Side-chain swaps in a minibinder against molybdopterin synthase

The starting design was a 64-residue minibinder that laid two helices against its target, the catalytic subunit of molybdopterin synthase from Alphaproteobacteria. All structures and outcomes here came from computational prediction, not from an assay.

Target sequence: MKVFFQKKKIIFHTELKKFSSKNKFSGSISSFLGKVRPHRNRKEIQFLEIEFYKKMAYYQAERNLKKILSKIQIDDFLIIHRYGKLYPSENIILVLVASEHRKDGLTFTKKSVEWFKKEITFWKKETFHSHSSWVQPEYE

Starting binder: DIAFKRQINRALRMFIQELKEDIANGVSEPEIIKAYQNFVDILERNGGDPALVKEAKDLIKKMQ

The predicted pose of the binder on its target:
């Protein structure tokens, strides 16, 4: 069970294949793939920049995922989150969850994605043709 | 920028709650405390609410 923060691209099919092979006896694999949106308020996004304090982010993720794991039984998870400069359509976050039953896997996936969107300390800046704007925390 | 200030102050409020939990659990590892000191300094330099910054710093002192 691991969380990774990385600049390099996330290759979904490679990660899914490895994770599924590692969890041969699980009844389900649940996944979420978050991507850089191409527009905000009808304006084209040129790129997204994500900054964070790496050591604090790992500690915050560990604390929150321990809370979720105390309430939800799963076999394994993998979470990969990018940082640095990202372009429209690129993958930002991948969540993979192996579980005996789909309900637990889907619930863990939902709760972990919600935490990464609302609670983890990332500073996100979107650059448009004429200006840059910091992204508001999570209201989706 | 209002959105940026919201990001910083949200991070401060969440951090304060985490500090309270760590104090209750007796967390005192020097490397964790150093990371927390650096984190609150970053939030302060980026315009964090002075009252939230002070509260976070006071809580970090209790961990020592």
């Amino acid at each position: 069970m691991k969380v990774f923060f990385q600049k390099k691209k996330i290759i979904f099919h490679t990660e899914l294949k490895k994770f599924s092979s590692k969890n041969k006896f699980s009844g389900s694999i649940s996944s979420f793939l978050g991507k850089v949106r191409p527009h905000r308020n009808r304006k084209e996004i040129q790129f997204l920049e994500i900054e964070f304090y790496k050591k604090m982010a790992y500690y915050q993720a560990e604390r929150n995922l321990k809370k979720i794991l105390s309430k939800i039984q799963i076999d394994d998870f993998l979470i990969i989150h990018r940082y640095g400069k990202l372009y429209p359509s690129e993958n930002i976050i991948l969540v993979l969850v192996a579980s005996e039953h789909r309900k637990d896997g889907l619930t863990f996936t939902k709760k972990s994605v919600e935490w990464f969107k609302k609670e983890i300390t990332f500073w996100k800046k979107e650059t448009f043709h004429s200006h840059s704007s910091w992204v508001q925390p999570e209201y989706e | 920028d209002i959105a940026f200030k919201r990001q910083i102050n949200r991070a401060l409020r969440m951090f304060i709650q985490e500090l309270k939990e760590d104090i209750a659990n007796g967390v005192s590892e020097p490397e964790i405390i150093k990371a927390y000191q650096n984190f609150v300094d970053i939030l302060e330099r980026n315009g964090g609410d002075p009252a939230l910054v002070k509260e976070a710093k006071d809580l970090i002192k209790k961990m020592q």

Binder helix 1 ran from the target's Trp134 and Trp123 toward its Arg63 and Lys67, where acidic binder residues formed salt bridges. Helix 2 also reached Trp123 and covered the target's Tyr53, Lys55, Met56 and Tyr59. Each mutant carried swaps in the binder and was compared with the parent sequence, meaning the best design up to that point.

1. The swap p.Arg6Thr left predicted binding essentially unchanged. Arginine and threonine alike only grazed target Gln136 from helix 1, suggesting that the long, charged side chain had contributed little. The parent sequence was retained.

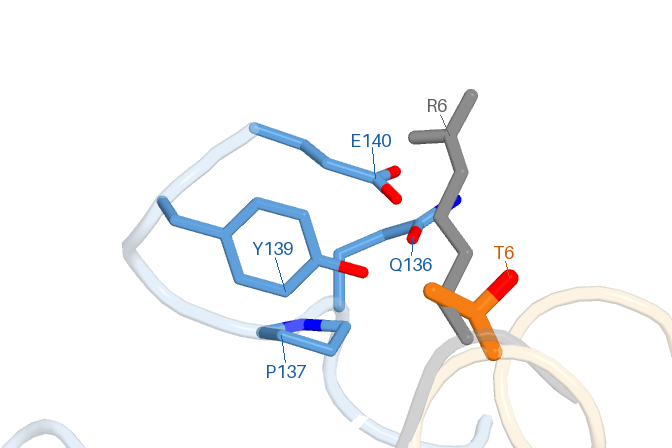
The p.Arg6Thr swap, with the old side chain gray, the new one orange, and target Gln136, Pro137, Tyr139 and Glu140 blue. Dashes in these pictures mark polar contacts in a single prediction; some don't hold up in repeat predictions, and the text doesn't count them.

2. With p.Ala35Ile, the predicted effect was strongly positive. Alanine on helix 2 had touched only target Lys55, whereas isoleucine also reached Met56. The larger branched side chain probably filled space over this nonpolar surface. Elsewhere, binder Glu21 gained a salt bridge to target Arg63, while binder Tyr36 lost its hydrogen bond to that arginine. This mutant became the parent sequence.

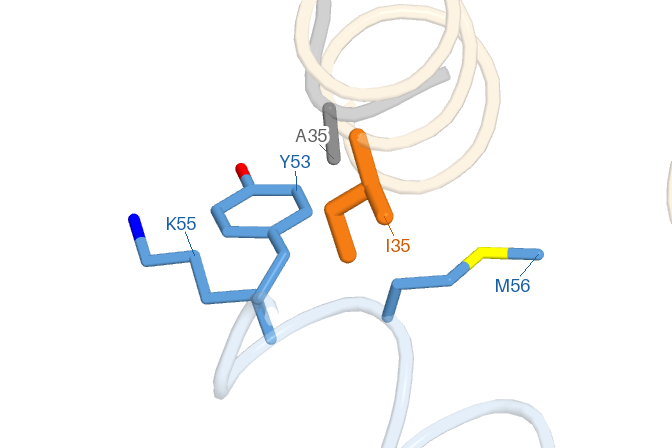
The p.Ala35Ile swap beside target Tyr53, Lys55 and Met56.

3. Predicted binding was reduced by p.Glu21Trp. The helix 1 glutamate had formed salt bridges with target Arg63 and Lys67. Tryptophan lay against both but could not pair with their positive charges, which likely explains the cost. Binder Asp22 also lost a hydrogen bond to target Tyr59, and the swap was dropped.

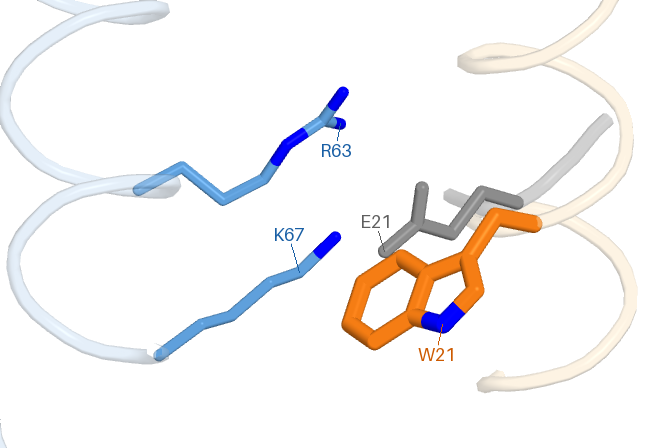
The p.Glu21Trp swap with target Arg63 and Lys67.

4. For p.Gln17Arg, the predicted effect was neutral. Neither side chain at this helix 1 position made lasting contact with the target. Binder Glu18 came near the similarly charged target Glu119 without evident penalty, and the parent sequence stood.

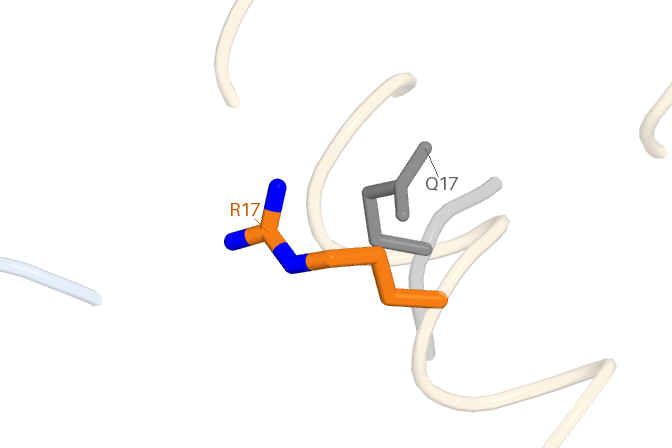
The p.Gln17Arg swap, with no target residue near enough to draw.

5. Together, p.Gln7Tyr and p.Ile32Val had a negative predicted effect. Gln7 on helix 1 had rested against target Trp123 and hydrogen-bonded to the backbone of Lys124 and Val135. Tyrosine lost these interactions, lying instead along target Trp134, Val135 and Pro137. On helix 2, valine preserved isoleucine's contact with target Tyr59. Losing the amide's hydrogen bonds is a plausible cause, although the swaps were not tested separately. Neither was kept.

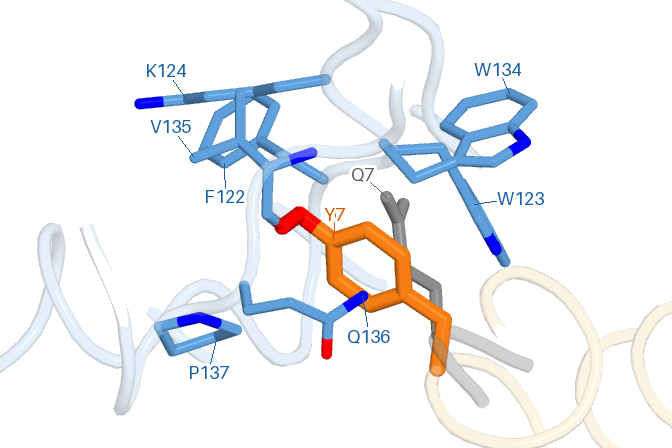
The p.Gln7Tyr swap among target Trp123, Lys124, Trp134, Val135 and Pro137.

6. The mutant combining p.Phe4Tyr and p.Arg10Ser showed reduced predicted binding. On helix 1, either ring at position 4 met target Trp134. Serine stayed against target Pro137 but lacked arginine's hydrogen bond to the backbone of target Lys118. Its shorter reach may have been responsible, though a cost from the tyrosine cannot be excluded. Both swaps were discarded.

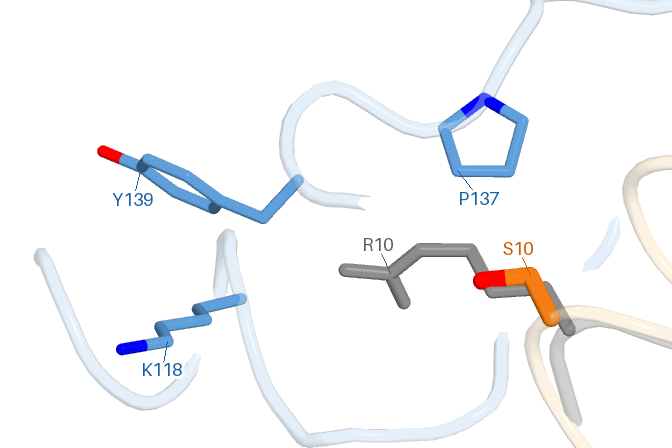
The p.Arg10Ser swap near target Lys118, Pro137 and Tyr139.

7. The predicted effect of p.Ile8Trp was negative. Both side chains contacted target Trp123 from helix 1, and binder Ala11 now touched it too, so the contacts do not explain the result. The bulky indole may have fitted less comfortably. Isoleucine stayed.

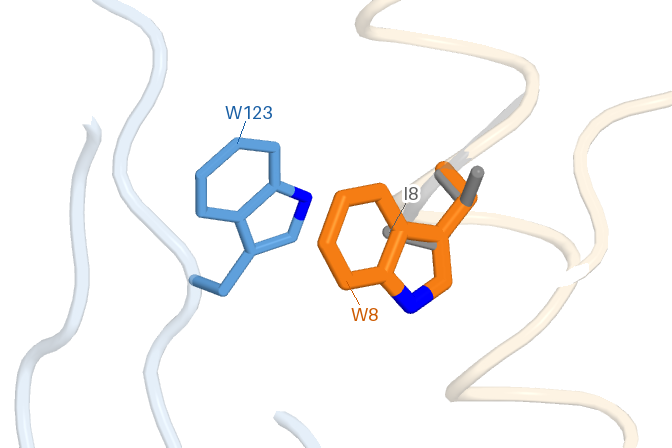
The p.Ile8Trp swap next to target Trp123.

8. Introducing p.Leu43Lys reduced predicted binding. Lysine on helix 2 still reached target Trp123, but binder Ile8 lost its contact with that ring. A charge within this hydrophobic cluster was probably unfavorable, and the parent sequence kept its leucine.

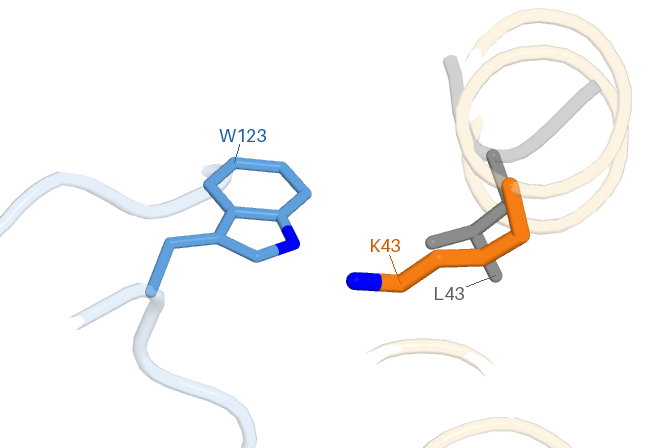
The p.Leu43Lys swap beside target Trp123.

9. Predicted binding improved with p.Asn46Lys. Asparagine on helix 2 had made no consistent contact, whereas lysine formed a salt bridge with target Glu51 and leaned on Trp123. Unlike lysine at position 43, it found a partner for its charge as well as a surface for its hydrocarbon stem, which may account for the difference. The swap was carried forward.

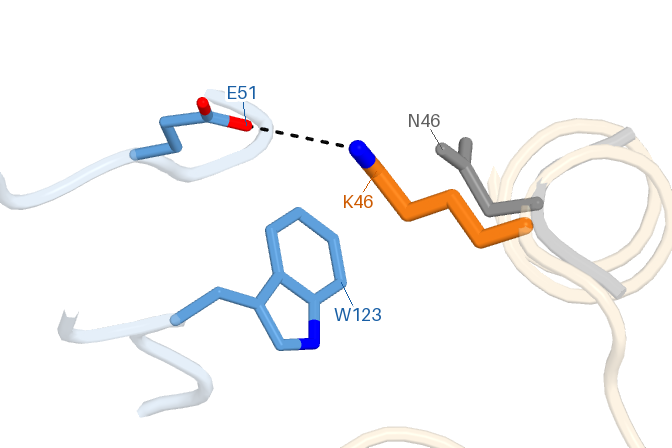
The p.Asn46Lys swap with target Glu51 and Trp123.

10. The swap p.Phe15Ile had a positive predicted effect. Both residues met target Met56 from helix 1, and binder Ala11 gained a contact with target Thr121. The smaller side chain perhaps let the helix settle more closely. Ile15 joined the parent sequence.

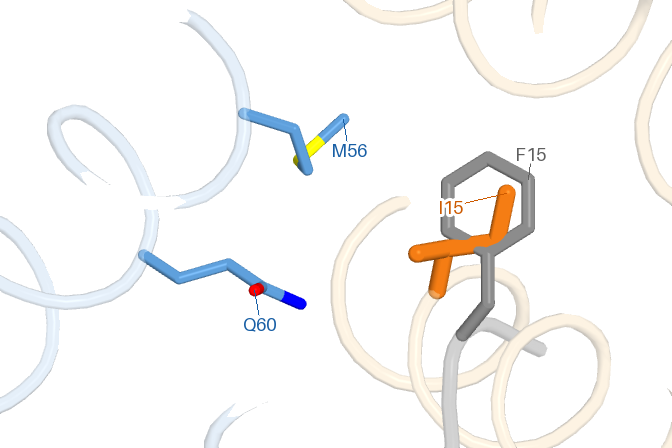
The p.Phe15Ile swap near target Met56 and Gln60.

11. After p.Ala3Met, predicted binding was about the same. Near the start of helix 1, methionine traded alanine's contact with target Trp134 for one with Gln136. This was apparently an even exchange, and it was not adopted.

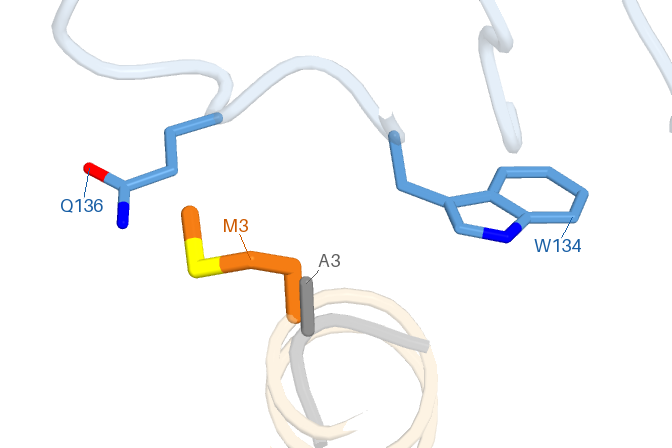
The p.Ala3Met swap with target Trp134 and Gln136.

12. The p.Glu18Asn mutant was predicted to bind much like the parent sequence. Glutamate on helix 1 had hydrogen-bonded to target Gln60 and formed a salt bridge with Arg63. Asparagine gave these up but hydrogen-bonded to Arg63, while binder Arg10 gained a bond to the backbone of target Lys117. The gains may have offset the losses. Glu18 remained.

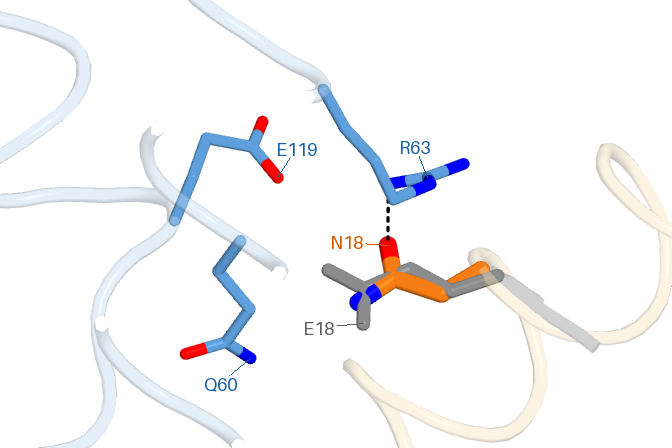
The p.Glu18Asn swap among target Gln60, Arg63 and Glu119.

13. No appreciable predicted effect followed p.Ala3Val. Valine kept the contact with target Trp134 and added Gln136. Taken with the methionine mutant, this suggested that extra bulk at the tip of helix 1 was tolerated but unrewarded. Alanine was retained.

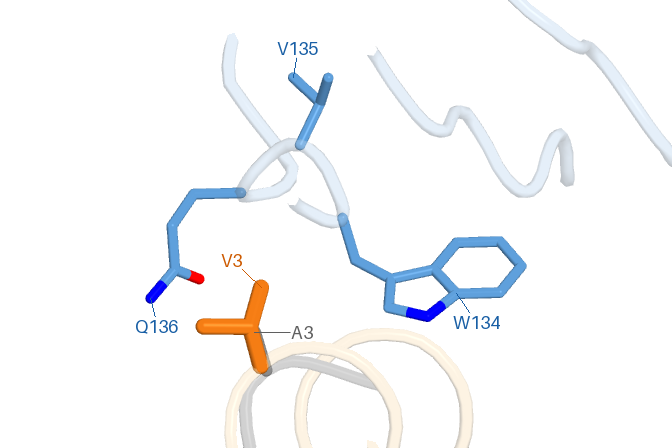
The p.Ala3Val swap beside target Trp134, Val135 and Gln136.

14. With p.Met14His, predicted binding was effectively unchanged. Methionine on helix 1 had lain against target Glu119 and Thr121. Histidine hydrogen-bonded to the side chain and backbone of Glu119, but both it and binder Ala11 were out of contact with Thr121. Polar gains seemingly balanced lost packing, and the swap was set aside.

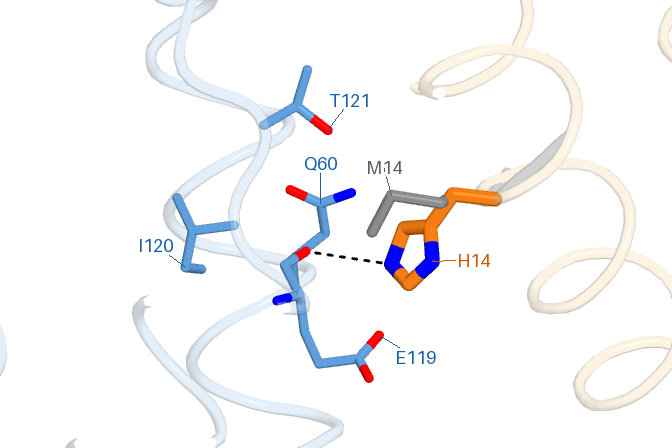
The p.Met14His swap near target Gln60, Glu119, Ile120 and Thr121.

15. Pairing p.Ala11Ser with p.Met14Ile improved predicted binding. On helix 1, serine kept alanine's contact with target Thr121 and added a hydrogen bond to Trp123. Isoleucine, like methionine, touched target Glu119 and Thr121. The new hydroxyl, the less flexible side chain at position 14, or both could have helped, as neither swap was tested alone. Both entered the parent sequence.

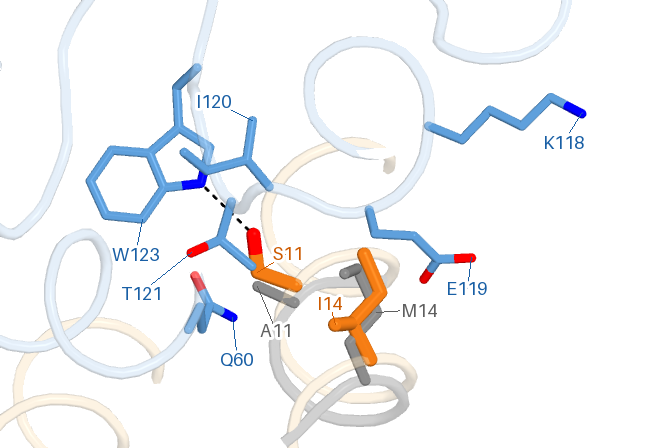
The p.Ala11Ser and p.Met14Ile swaps with target Glu119, Thr121 and Trp123.

16. For p.Glu18Met with p.Phe39Lys, the predicted effect was negative. Methionine lay along target Tyr59, Gln60 and Arg63 without glutamate's polar bonds. On helix 2, Phe39 had spanned target Tyr53, Met56, Thr121 and Trp123; lysine hydrogen-bonded to Thr121 but lost Trp123. Since position 18 had tolerated losing its charge earlier, placing lysine in this largely nonpolar site seems the likelier cause, though it was not isolated. The pair was dropped.

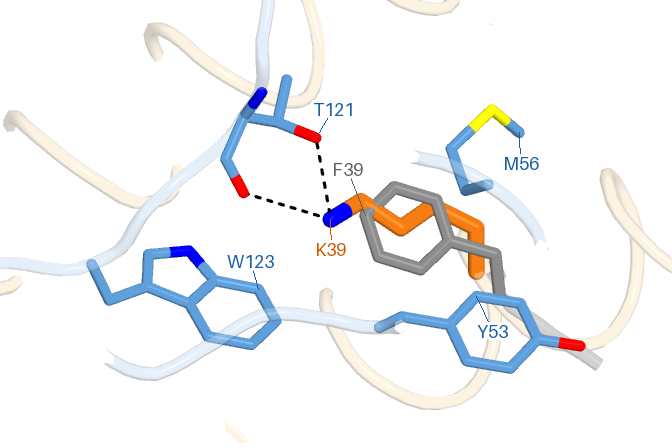
The p.Phe39Lys swap among target Tyr53, Met56, Thr121 and Trp123.

17. Combining p.Ile14Asn and p.Asp22Leu, both on helix 1, reduced predicted binding. Asparagine replaced packing against target Glu119 and Thr121 with a hydrogen bond to the Glu119 backbone. Leucine touched target Arg63 but lost aspartate's salt bridge to it and hydrogen bond to target Tyr59. Binder Ser11, Ile15 and Glu18 also lost interactions, suggesting a loosening along the helix to which either swap could have contributed. Neither was retained.

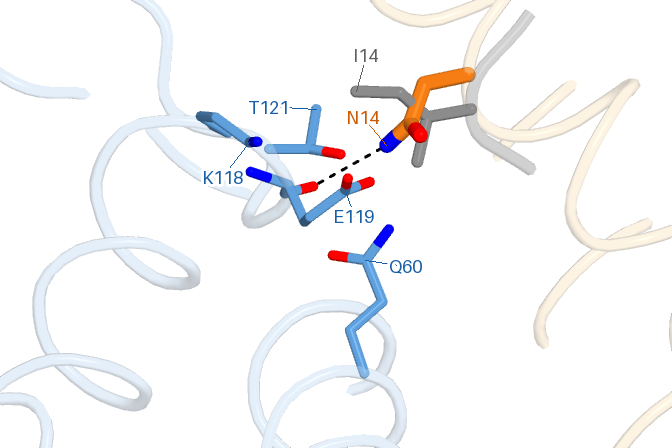
The p.Ile14Asn swap near target Gln60, Lys118, Glu119 and Thr121.

18. The predicted effect of p.Val27Ser was neutral. Valine, in a binder loop, had only brushed target Tyr59, so little appeared to be lost when serine made no stable contact. The parent sequence stood.

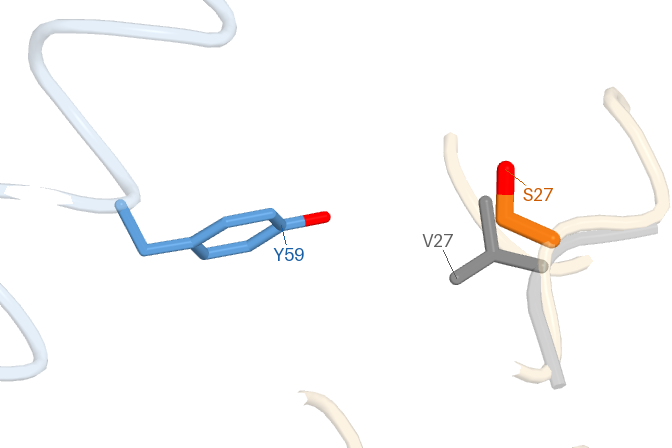
The p.Val27Ser swap with target Tyr59.

The best design was mutant 15, which carried p.Ala11Ser, p.Met14Ile, p.Phe15Ile, p.Ala35Ile and p.Asn46Lys. Its predicted binding was greatly improved over the start, and its interface was modelled with confidence.

Final binder: DIAFKRQINRSLRIIIQELKEDIANGVSEPEIIKIYQNFVDILERKGGDPALVKEAKDLIKKMQ

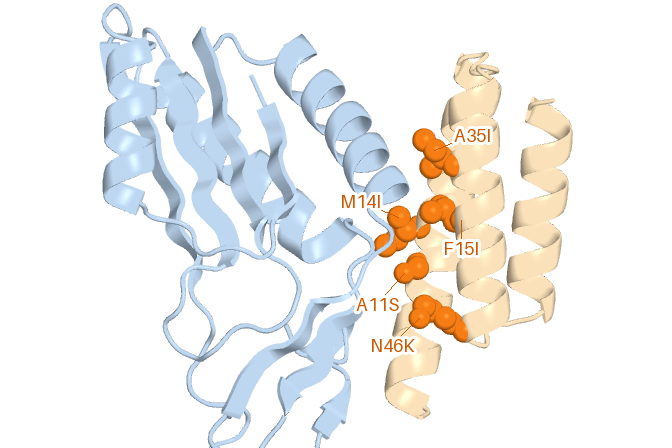
The final complex, with the target pale blue, the binder pale orange, and side chains that differ from the start as orange spheres.

For this target, the predictions favor hydrophobic cover over its Tyr53, Met56 and Trp123. Binder Ile35 gave the largest gain, alongside Ile8, Ile15, Phe39 and Leu43 in that patch. Small, polar Ser11 and branched Ile14 were favored as a pair beside target Thr121. Around the patch, the predictions favor complementary charges: binder Lys46 facing target Glu51, and binder Glu21 and probably Asp22 facing the target's Arg63 and Lys67 region. Binder Gln7 and Arg10, which hydrogen-bonded to the target backbone, also appear worth keeping, though that evidence came from double mutants.

Binder positions 3, 6, 17 and 27 tolerated the swaps tried without benefit. The predictions argue against tryptophan at binder positions 8 and 21, and against lysine within the hydrophobic patch, at position 43 and probably at 39.